The target is an IrrE N-terminal-like domain-containing protein from Citricoccus.

Target sequence: MPERIAAALGIPVLAARLPINLAGVTDGSRIWVDDRLTEVERRCAIAHELVHIDAGHTHHQPPKIETWVRRQAAEWLIPWEALWRHRHVVNLHELADHLEVTHPVLLDRLHHLTDHQKHQLAEGLAP

Starting nanobody, numbered sequentially along the chain: QVQLQESGGGLVQPGGSLRLSCAASGTAFRRGRMGWYRQAPGKERELVASISFYLKAEYAESVEGRFTISRDNVKNTLYLQMNSLKPEDTAMYYCRDISRNSWGQGTQVTVSS

Here is the predicted structure of the unmutated complex.
Amino acid sequence: MPERIAAALGIPVLAARLPINLAGVTDGSRIWVDDRLTEVERRCAIAHELVHIDAGHTHHQPPKIETWVRRQAAEWLIPWEALWRHRHVVNLHELADHLEVTHPVLLDRLHHLTDHQKHQLAEGLAP
Amino acid sequence: QVQLQESGGGLVQPGGSLRLSCAASGTAFRRGRMGWYRQAPGKERELVASISFYLKAEYAESVEGRFTISRDNVKNTLYLQMNSLKPEDTAMYYCRDISRNSWGQGTQVTVSS
Repeated sequence: MPERIAAALGIPVLAARLPINLAGVTDGSRIWVDDRLTEVERRCAIAHELVHIDAGHTHHQPPKIETWVRRQAAEWLIPWEALWRHRHVVNLHELADHLEVTHPVLLDRLHHLTDHQKHQLAEGLAP
Repeated sequence: QVQLQESGGGLVQPGGSLRLSCAASGTAFRRGRMGWYRQAPGKERELVASISFYLKAEYAESVEGRFTISRDNVKNTLYLQMNSLKPEDTAMYYCRDISRNSWGQGTQVTVSS
């Protein structure tokens, strides 16, 4: 999905050997992704960089803005309806697999739930 | 460069509805986050709603549930449907291409008995 959106928008996605712990980067016009990523990691990295481009970011952003970017990407990759559909899945690594996202992206999604959403899921997801 | 032109403002009674439009020209509208801002007299301009190119909307708490932002990437047009309008919604409303920091000229919305 994110890769097809990049293509439709004319945003090149290029494979490169990036520094350790850097999955992707953008200059605002193109996306580079680390050539060692799994398919799921690549999907998440592309979405993250597309959020930067959407917001008009062309260079490194402060931590507060990066937190906002992670929230936007997680909510985009994991719509409420998808999370609700899989609400019976208690193991978070298994849930991330069903949602086709990395575990950190799932954690970002859960961190930013509204109180109402947390309450709904707590009734369906026993700790 | 993007040029933005708002329309659809006017005078409306409390509880009424208006639909604002923003026509974008001369640019790739589809590639960036768009938003509506408003500025009441004596106040700072504030974000009302934004929508990403992947169609994810965000709303100010004061308008959530009453306003709906949308975009038509074929027509290069941004919309704001405003329902259940209140006097405190009275302001000049501005369209913004957030990704390029470009602004329209504004359209006045006045909610009065």

All structures and binding outcomes here are computed predictions, not measurements.

The first candidate makes the changes R30E, F53I and E58D in the binder. Beforehand, R30 grazes target L9, F53 lies against target I5, L9, L50 and D54, and E58 hydrogen-bonds to target Q72 near the like-charged E75. The calculation favors the trio, which becomes the working design. E30 rests on target L9, and the new isoleucine meets target L9, I53 and D54, keeping a backbone hydrogen bond to D54. D58 makes no lasting contact, which may ease repulsion, but no single change can be credited.

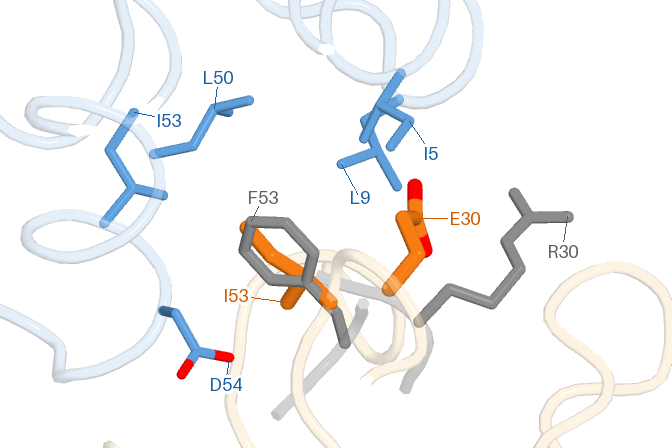
F53I and R30E near target I5, L9, L50, I53 and D54, with old side chains gray, new ones orange and target residues blue. These views use one predicted model apiece and draw its polar contacts as dashes; the text follows the consensus of the predictions, so the two can differ.

Next come R33Y, S52N, Y54D and S99R. Binder R33 holds target D54 through a salt bridge and a bond between backbones, while S52 and S99 brush the same residue. Binder Y54 sits against target I5, L50, V51, D54 and W76. This set is strongly disfavored, and no reliable complex is predicted. Losing the salt bridge and bringing an acid to a largely nonpolar patch could both contribute.

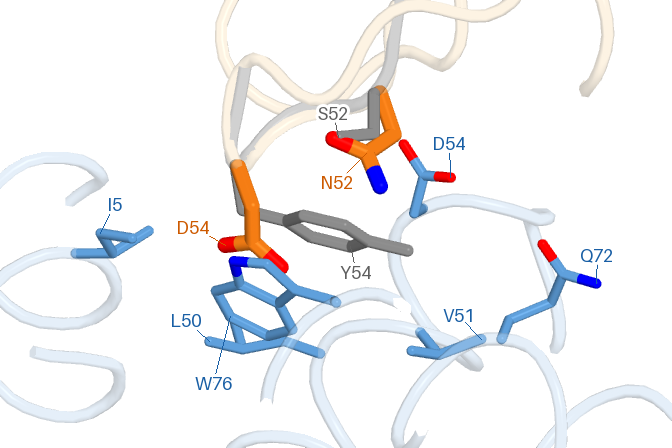
Y54D and S52N, overlaid on the earlier pose, near target V51, D54 and W76.

Another candidate combines R31Y, R33P, Y54K and K56Y. Besides the contacts of R33 and Y54, this involves those of R31, with target I11 and the G10 backbone, and K56, with target W76. The calculation disfavors it heavily and cannot place the binder with confidence. Proline has no backbone NH to donate and cannot form a salt bridge, one of several possible causes.

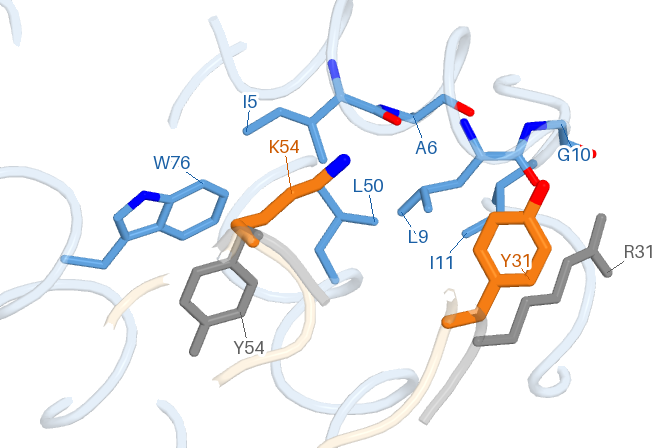
Y54K and R31Y on the earlier pose, with target G10, I11, L50 and W76.

R33K, Y54G and S99D alter three binder residues that all touch target D54. The result is strongly disfavored, with no dependable binding geometry. Lysine preserves the positive charge, but glycine removes the ring's packing surface, and the added aspartate may repel target D54.

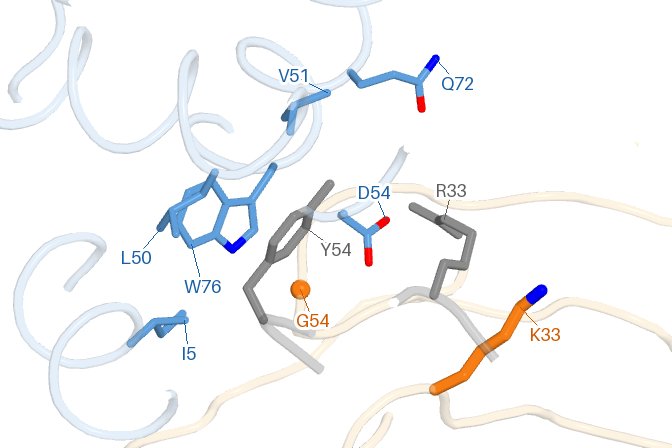
Y54G and R33K beside target L50, V51, D54 and W76.

S99L replaces a CDR3 serine that lightly touches target D54, A55 and G56. By a wide margin, the calculation disfavors it. Leucine settles against target G56, while binder R33 loses its bond to the backbone of target D54. The larger side chain probably holds the two backbones apart.

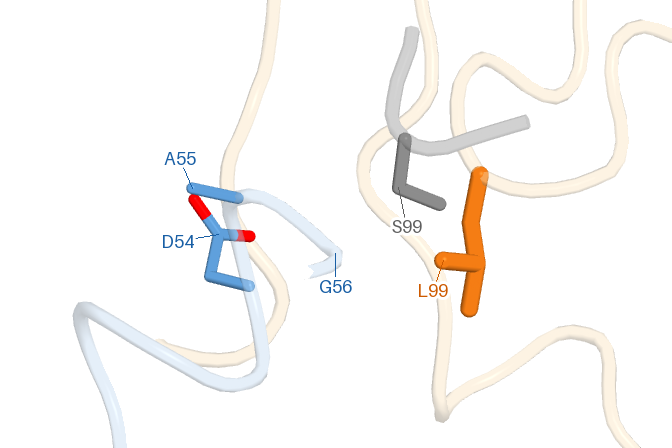
S99L beside target D54, A55 and G56.

G32A, R33P and S99N change the binder arginine paired with target D54 and two small residues that skim that aspartate. This candidate is heavily disfavored, and its placement is uncertain. Added bulk and the loss of arginine's bonds are both plausible reasons.

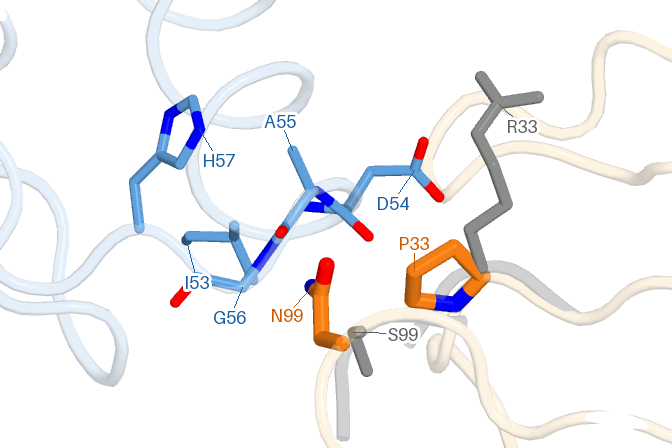
S99N and R33P on the earlier pose, with target residues I53 through H57.

K56Y exchanges a CDR2 lysine resting on target W76. The calculation strongly disfavors the change. Tyrosine still meets W76 and also reaches target E75, so the contacts do not explain the result.

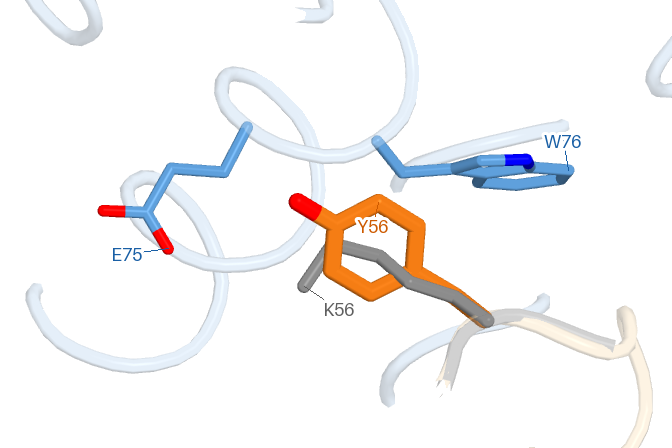
K56Y beside target E75 and W76.

Y54D is now made alone, replacing the ring that lies against target I5, L50, V51, D54 and W76. It is sharply disfavored and yields no trustworthy complex. A short carboxylate probably covers this nonpolar surface poorly and is repelled by the target's own D54.

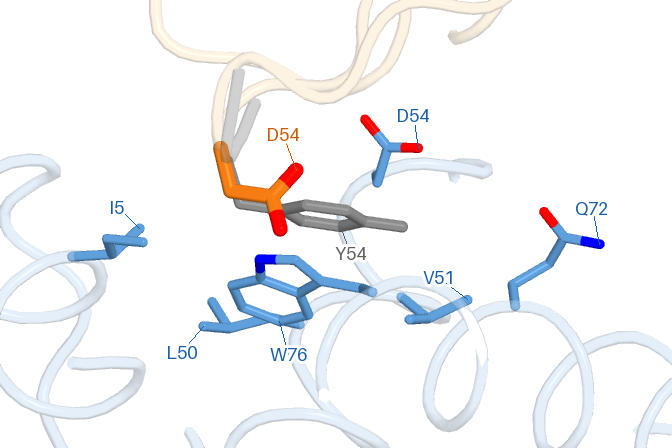
Y54D on the earlier pose, near target I5, L50, V51, D54 and W76.

R31T replaces the CDR1 arginine that bonds to the backbone of target G10 and leans on I11. The calculation disfavors it by a large margin. Threonine only grazes target L9, suggesting that it gives up arginine's contacts with little in return.

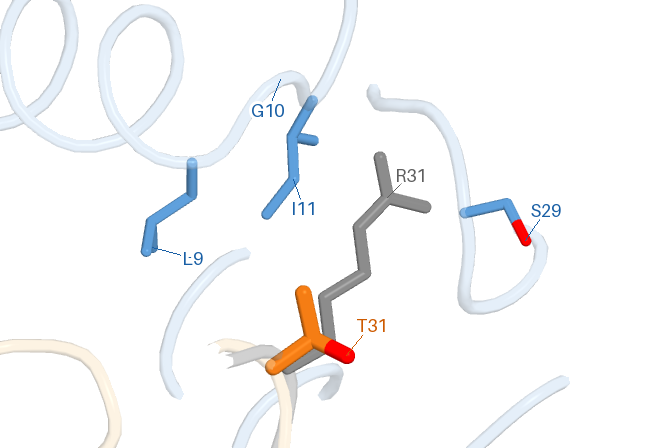
R31T near target L9, G10, I11 and S29.

The following candidate carries E30R, R31I and A57T. Binder E30 lies on target L9, R31 engages target G10 and I11, and A57 has no regular partner. The combination is disfavored. R30 reaches target L9, I11 and the G28 backbone, but I31 merely brushes L9 and T57 stays out of contact. Binder R33 also loses its bond to the target D54 backbone, and such losses may outweigh the gains.

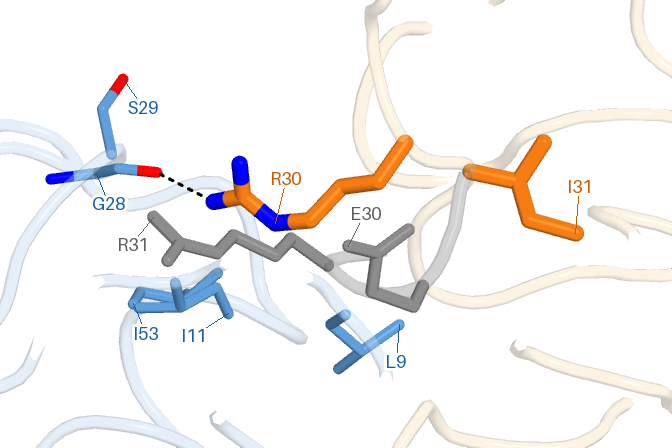
E30R and R31I near target L9, I11 and G28, with the old binder overlaid on the new pose.

Y54R puts a positive charge in place of the tyrosine beside target V51, D54 and W76. This is strongly disfavored, and the model finds no convincing arrangement. Arginine could pair with the aspartate, but that possibility apparently cannot replace the fit of the ring.

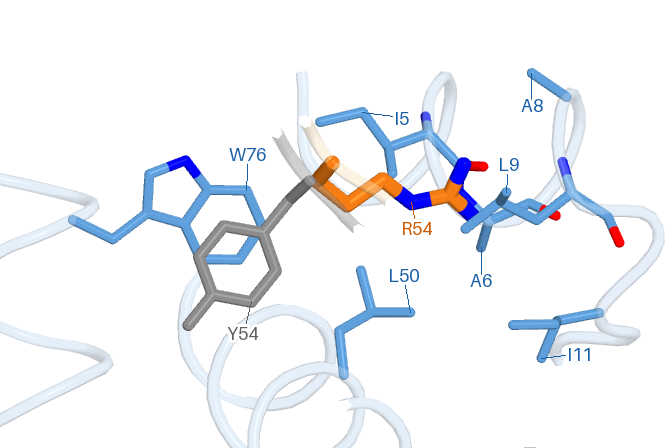
Y54R on the earlier pose, with target I5, L9, L50 and W76.

S99A removes the hydroxyl from the serine that skims target D54, A55 and G56. The calculation favors it, and it enters the working design. Alanine keeps the same light contacts. It may suit this close approach by staying small while having no polar group that must shed water.

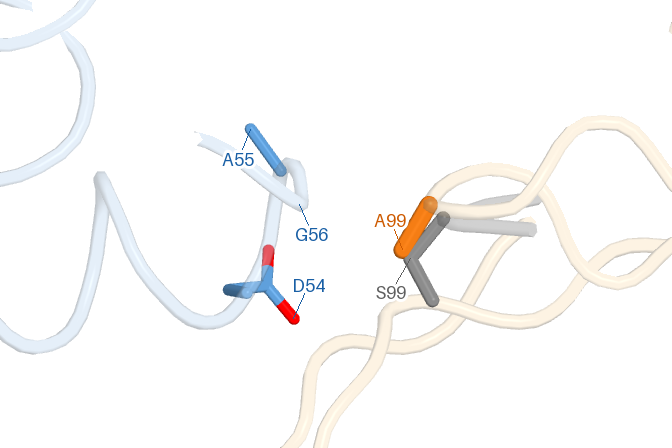
S99A beside target D54, A55 and G56.

E30R, R31P, L55G and A57I are then made together. Binder E30 rests on target L9, R31 touches target I11 and bonds to the L9 and G10 backbones, and L55 and A57 have no lasting contacts. The set is favored by the calculation and carried forward. Proline now lies on target L9, as does framework N73, while R30 brushes target D27, G28, S29 and T58. Binder I53 gains target L50, and K56 leaves target W76. Proline may stiffen CDR1, and G55 and I57, still out of contact, may reshape CDR2, but their effects cannot be separated.

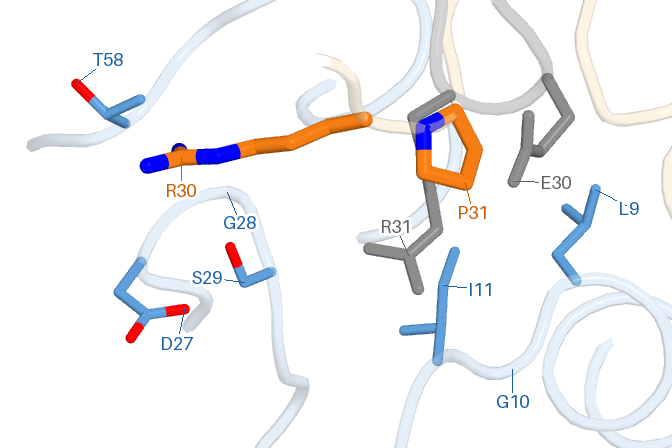
R31P and E30R near target L9, G10, I11, D27, G28, S29 and T58.

R30G removes the side chain that brushes target D27, G28, S29 and T58. The calculation disfavors it. Glycine makes no consistent contact, and binder I53 parts from target I53, although binder V74 gains target A8. Arginine's loose contacts may be useful, or glycine may leave the loop too flexible.

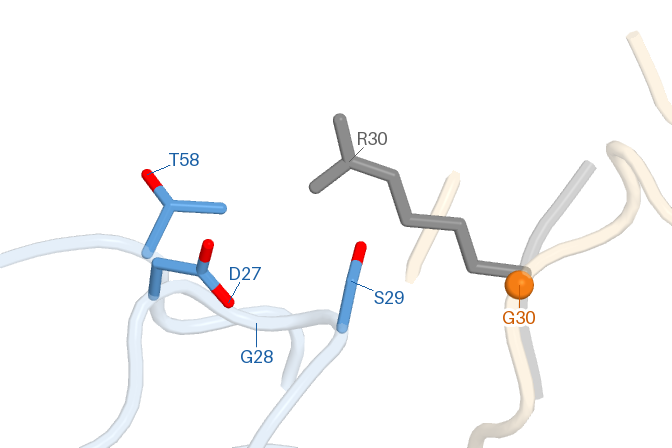
R30G near target D27, G28, S29 and T58.

R33Q, S52N and Y54R change three binder neighbors of target D54: its salt-bridge partner, a lightly touching serine and the tyrosine that also meets target V51 and W76. The candidate is heavily disfavored. Q33 keeps the backbone hydrogen bonds, N52 presses on target D54, and R54 takes over the salt bridge while touching V51 and W76. These contacts alone do not account for so large a drop.

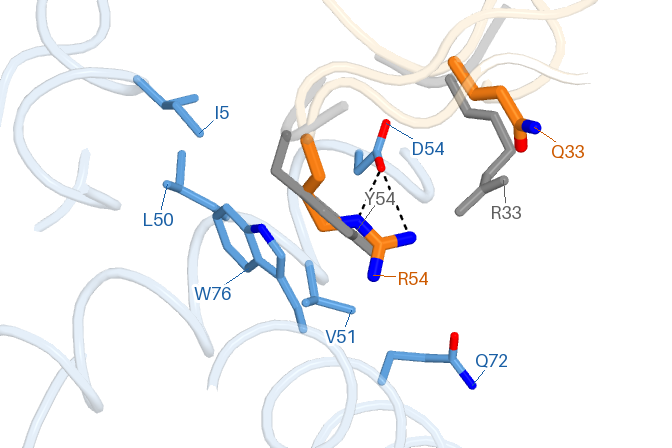
Y54R and R33Q near target V51, D54 and W76.

K56D reverses the charge of a lysine that now hydrogen-bonds to target Q72. The calculation is essentially indifferent, and the working design keeps lysine. Aspartate has no stable partner, which suggests that the bond to Q72 contributes little.

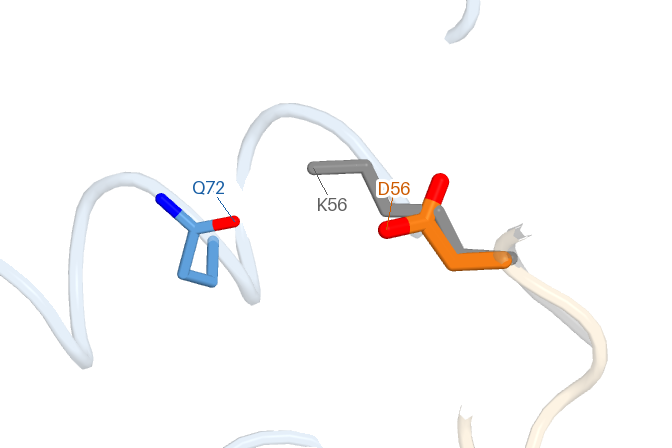
K56D beside target Q72.

Y54I substitutes a branched aliphatic side chain for the ring against target V51, D54 and W76. It is strongly disfavored by the calculation. Isoleucine retains only W76, so nonpolar character seems insufficient without tyrosine's reach and flat shape.

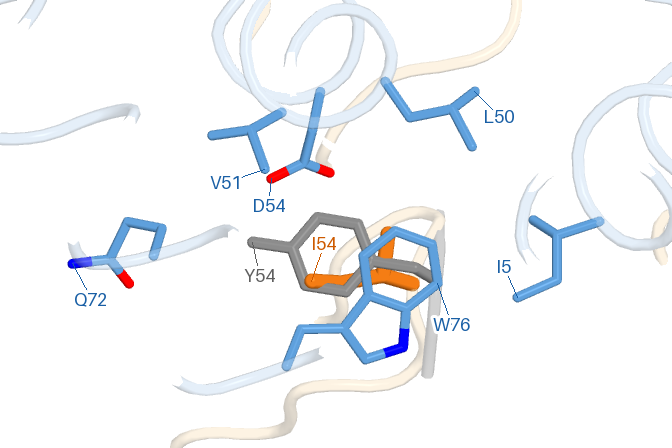
Y54I near target V51, D54 and W76.

R30Y, P31D, G32V and Y54R are combined. Binder R30 skims the target loop around G28, P31 lies on target L9, G32 grazes target I53 and D54, and Y54 meets target V51, D54 and W76. The calculation sharply disfavors the set and gives no reliable pose. Y54R was damaging alone in an earlier design, and charge at 31 or bulk at 32 may add to the cost.

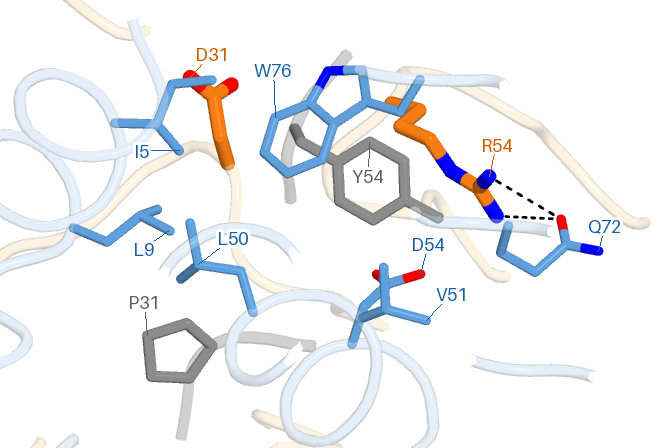
Y54R and P31D near target L9, V51, D54 and W76.

G32D adds an acidic side chain where glycine just reaches target I53 and D54. It is disfavored by a wide margin. D32 finds no lasting partner, binder R33 loses its backbone hydrogen bonds with target D54, and binder I53 leaves target L50. Crowding or charge repulsion probably displaces the loop.

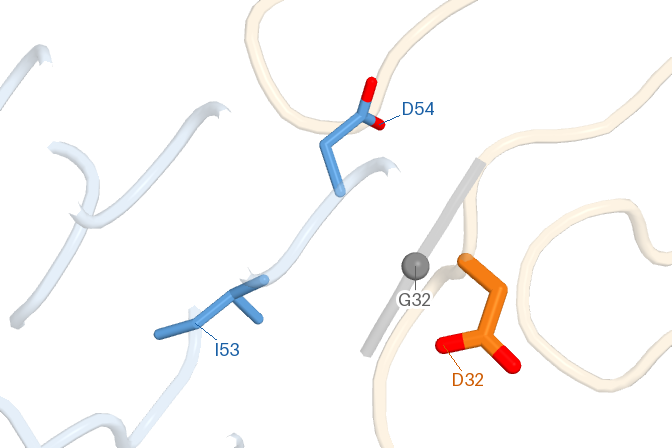
G32D beside target I53 and D54.

The best design overall is the working design with R31P, F53I, L55G, A57I, E58D and S99A, position 30 having returned to arginine. The calculation strongly favors it over the start and predicts its interface with confidence.

Final sequence: QVQLQESGGGLVQPGGSLRLSCAASGTAFRPGRMGWYRQAPGKERELVASISIYGKIDYAESVEGRFTISRDNVKNTLYLQMNSLKPEDTAMYYCRDIARNSWGQGTQVTVSS

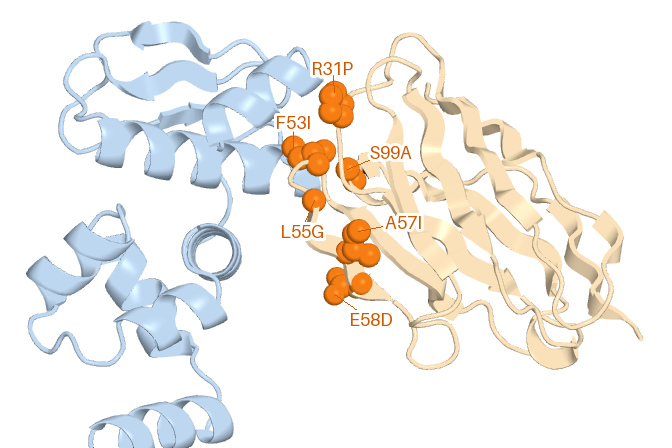
The final complex, with the target pale blue, the binder pale orange and side chains that differ from the start as orange spheres.

The predictions favor a binder that surrounds target D54 and covers the nonpolar helical surface beside it. Binder R33 supplies a salt bridge and backbone hydrogen bonds, although it is never changed alone, so the need for arginine itself is an inference. The clearest preference is for tyrosine at binder position 54, against target V51 and W76, where aspartate, arginine and isoleucine are each strongly disfavored. Nonpolar side chains at binder positions 31 and 53 cover target L9 in the best design, though both arrive with other changes.

Near target D54, the predictions favor small binder residues: glycine at 32 and alanine at 99. Arginine is preferred to glycine at 30, and position 56 tolerates aspartate, whereas tyrosine there is disfavored in an earlier design. For predicted binding, the main things to avoid are replacing Y54, giving up the contacts at 31 without compensation, and adding bulk or negative charge that disturbs the backbone pairing of binder R33 with target D54.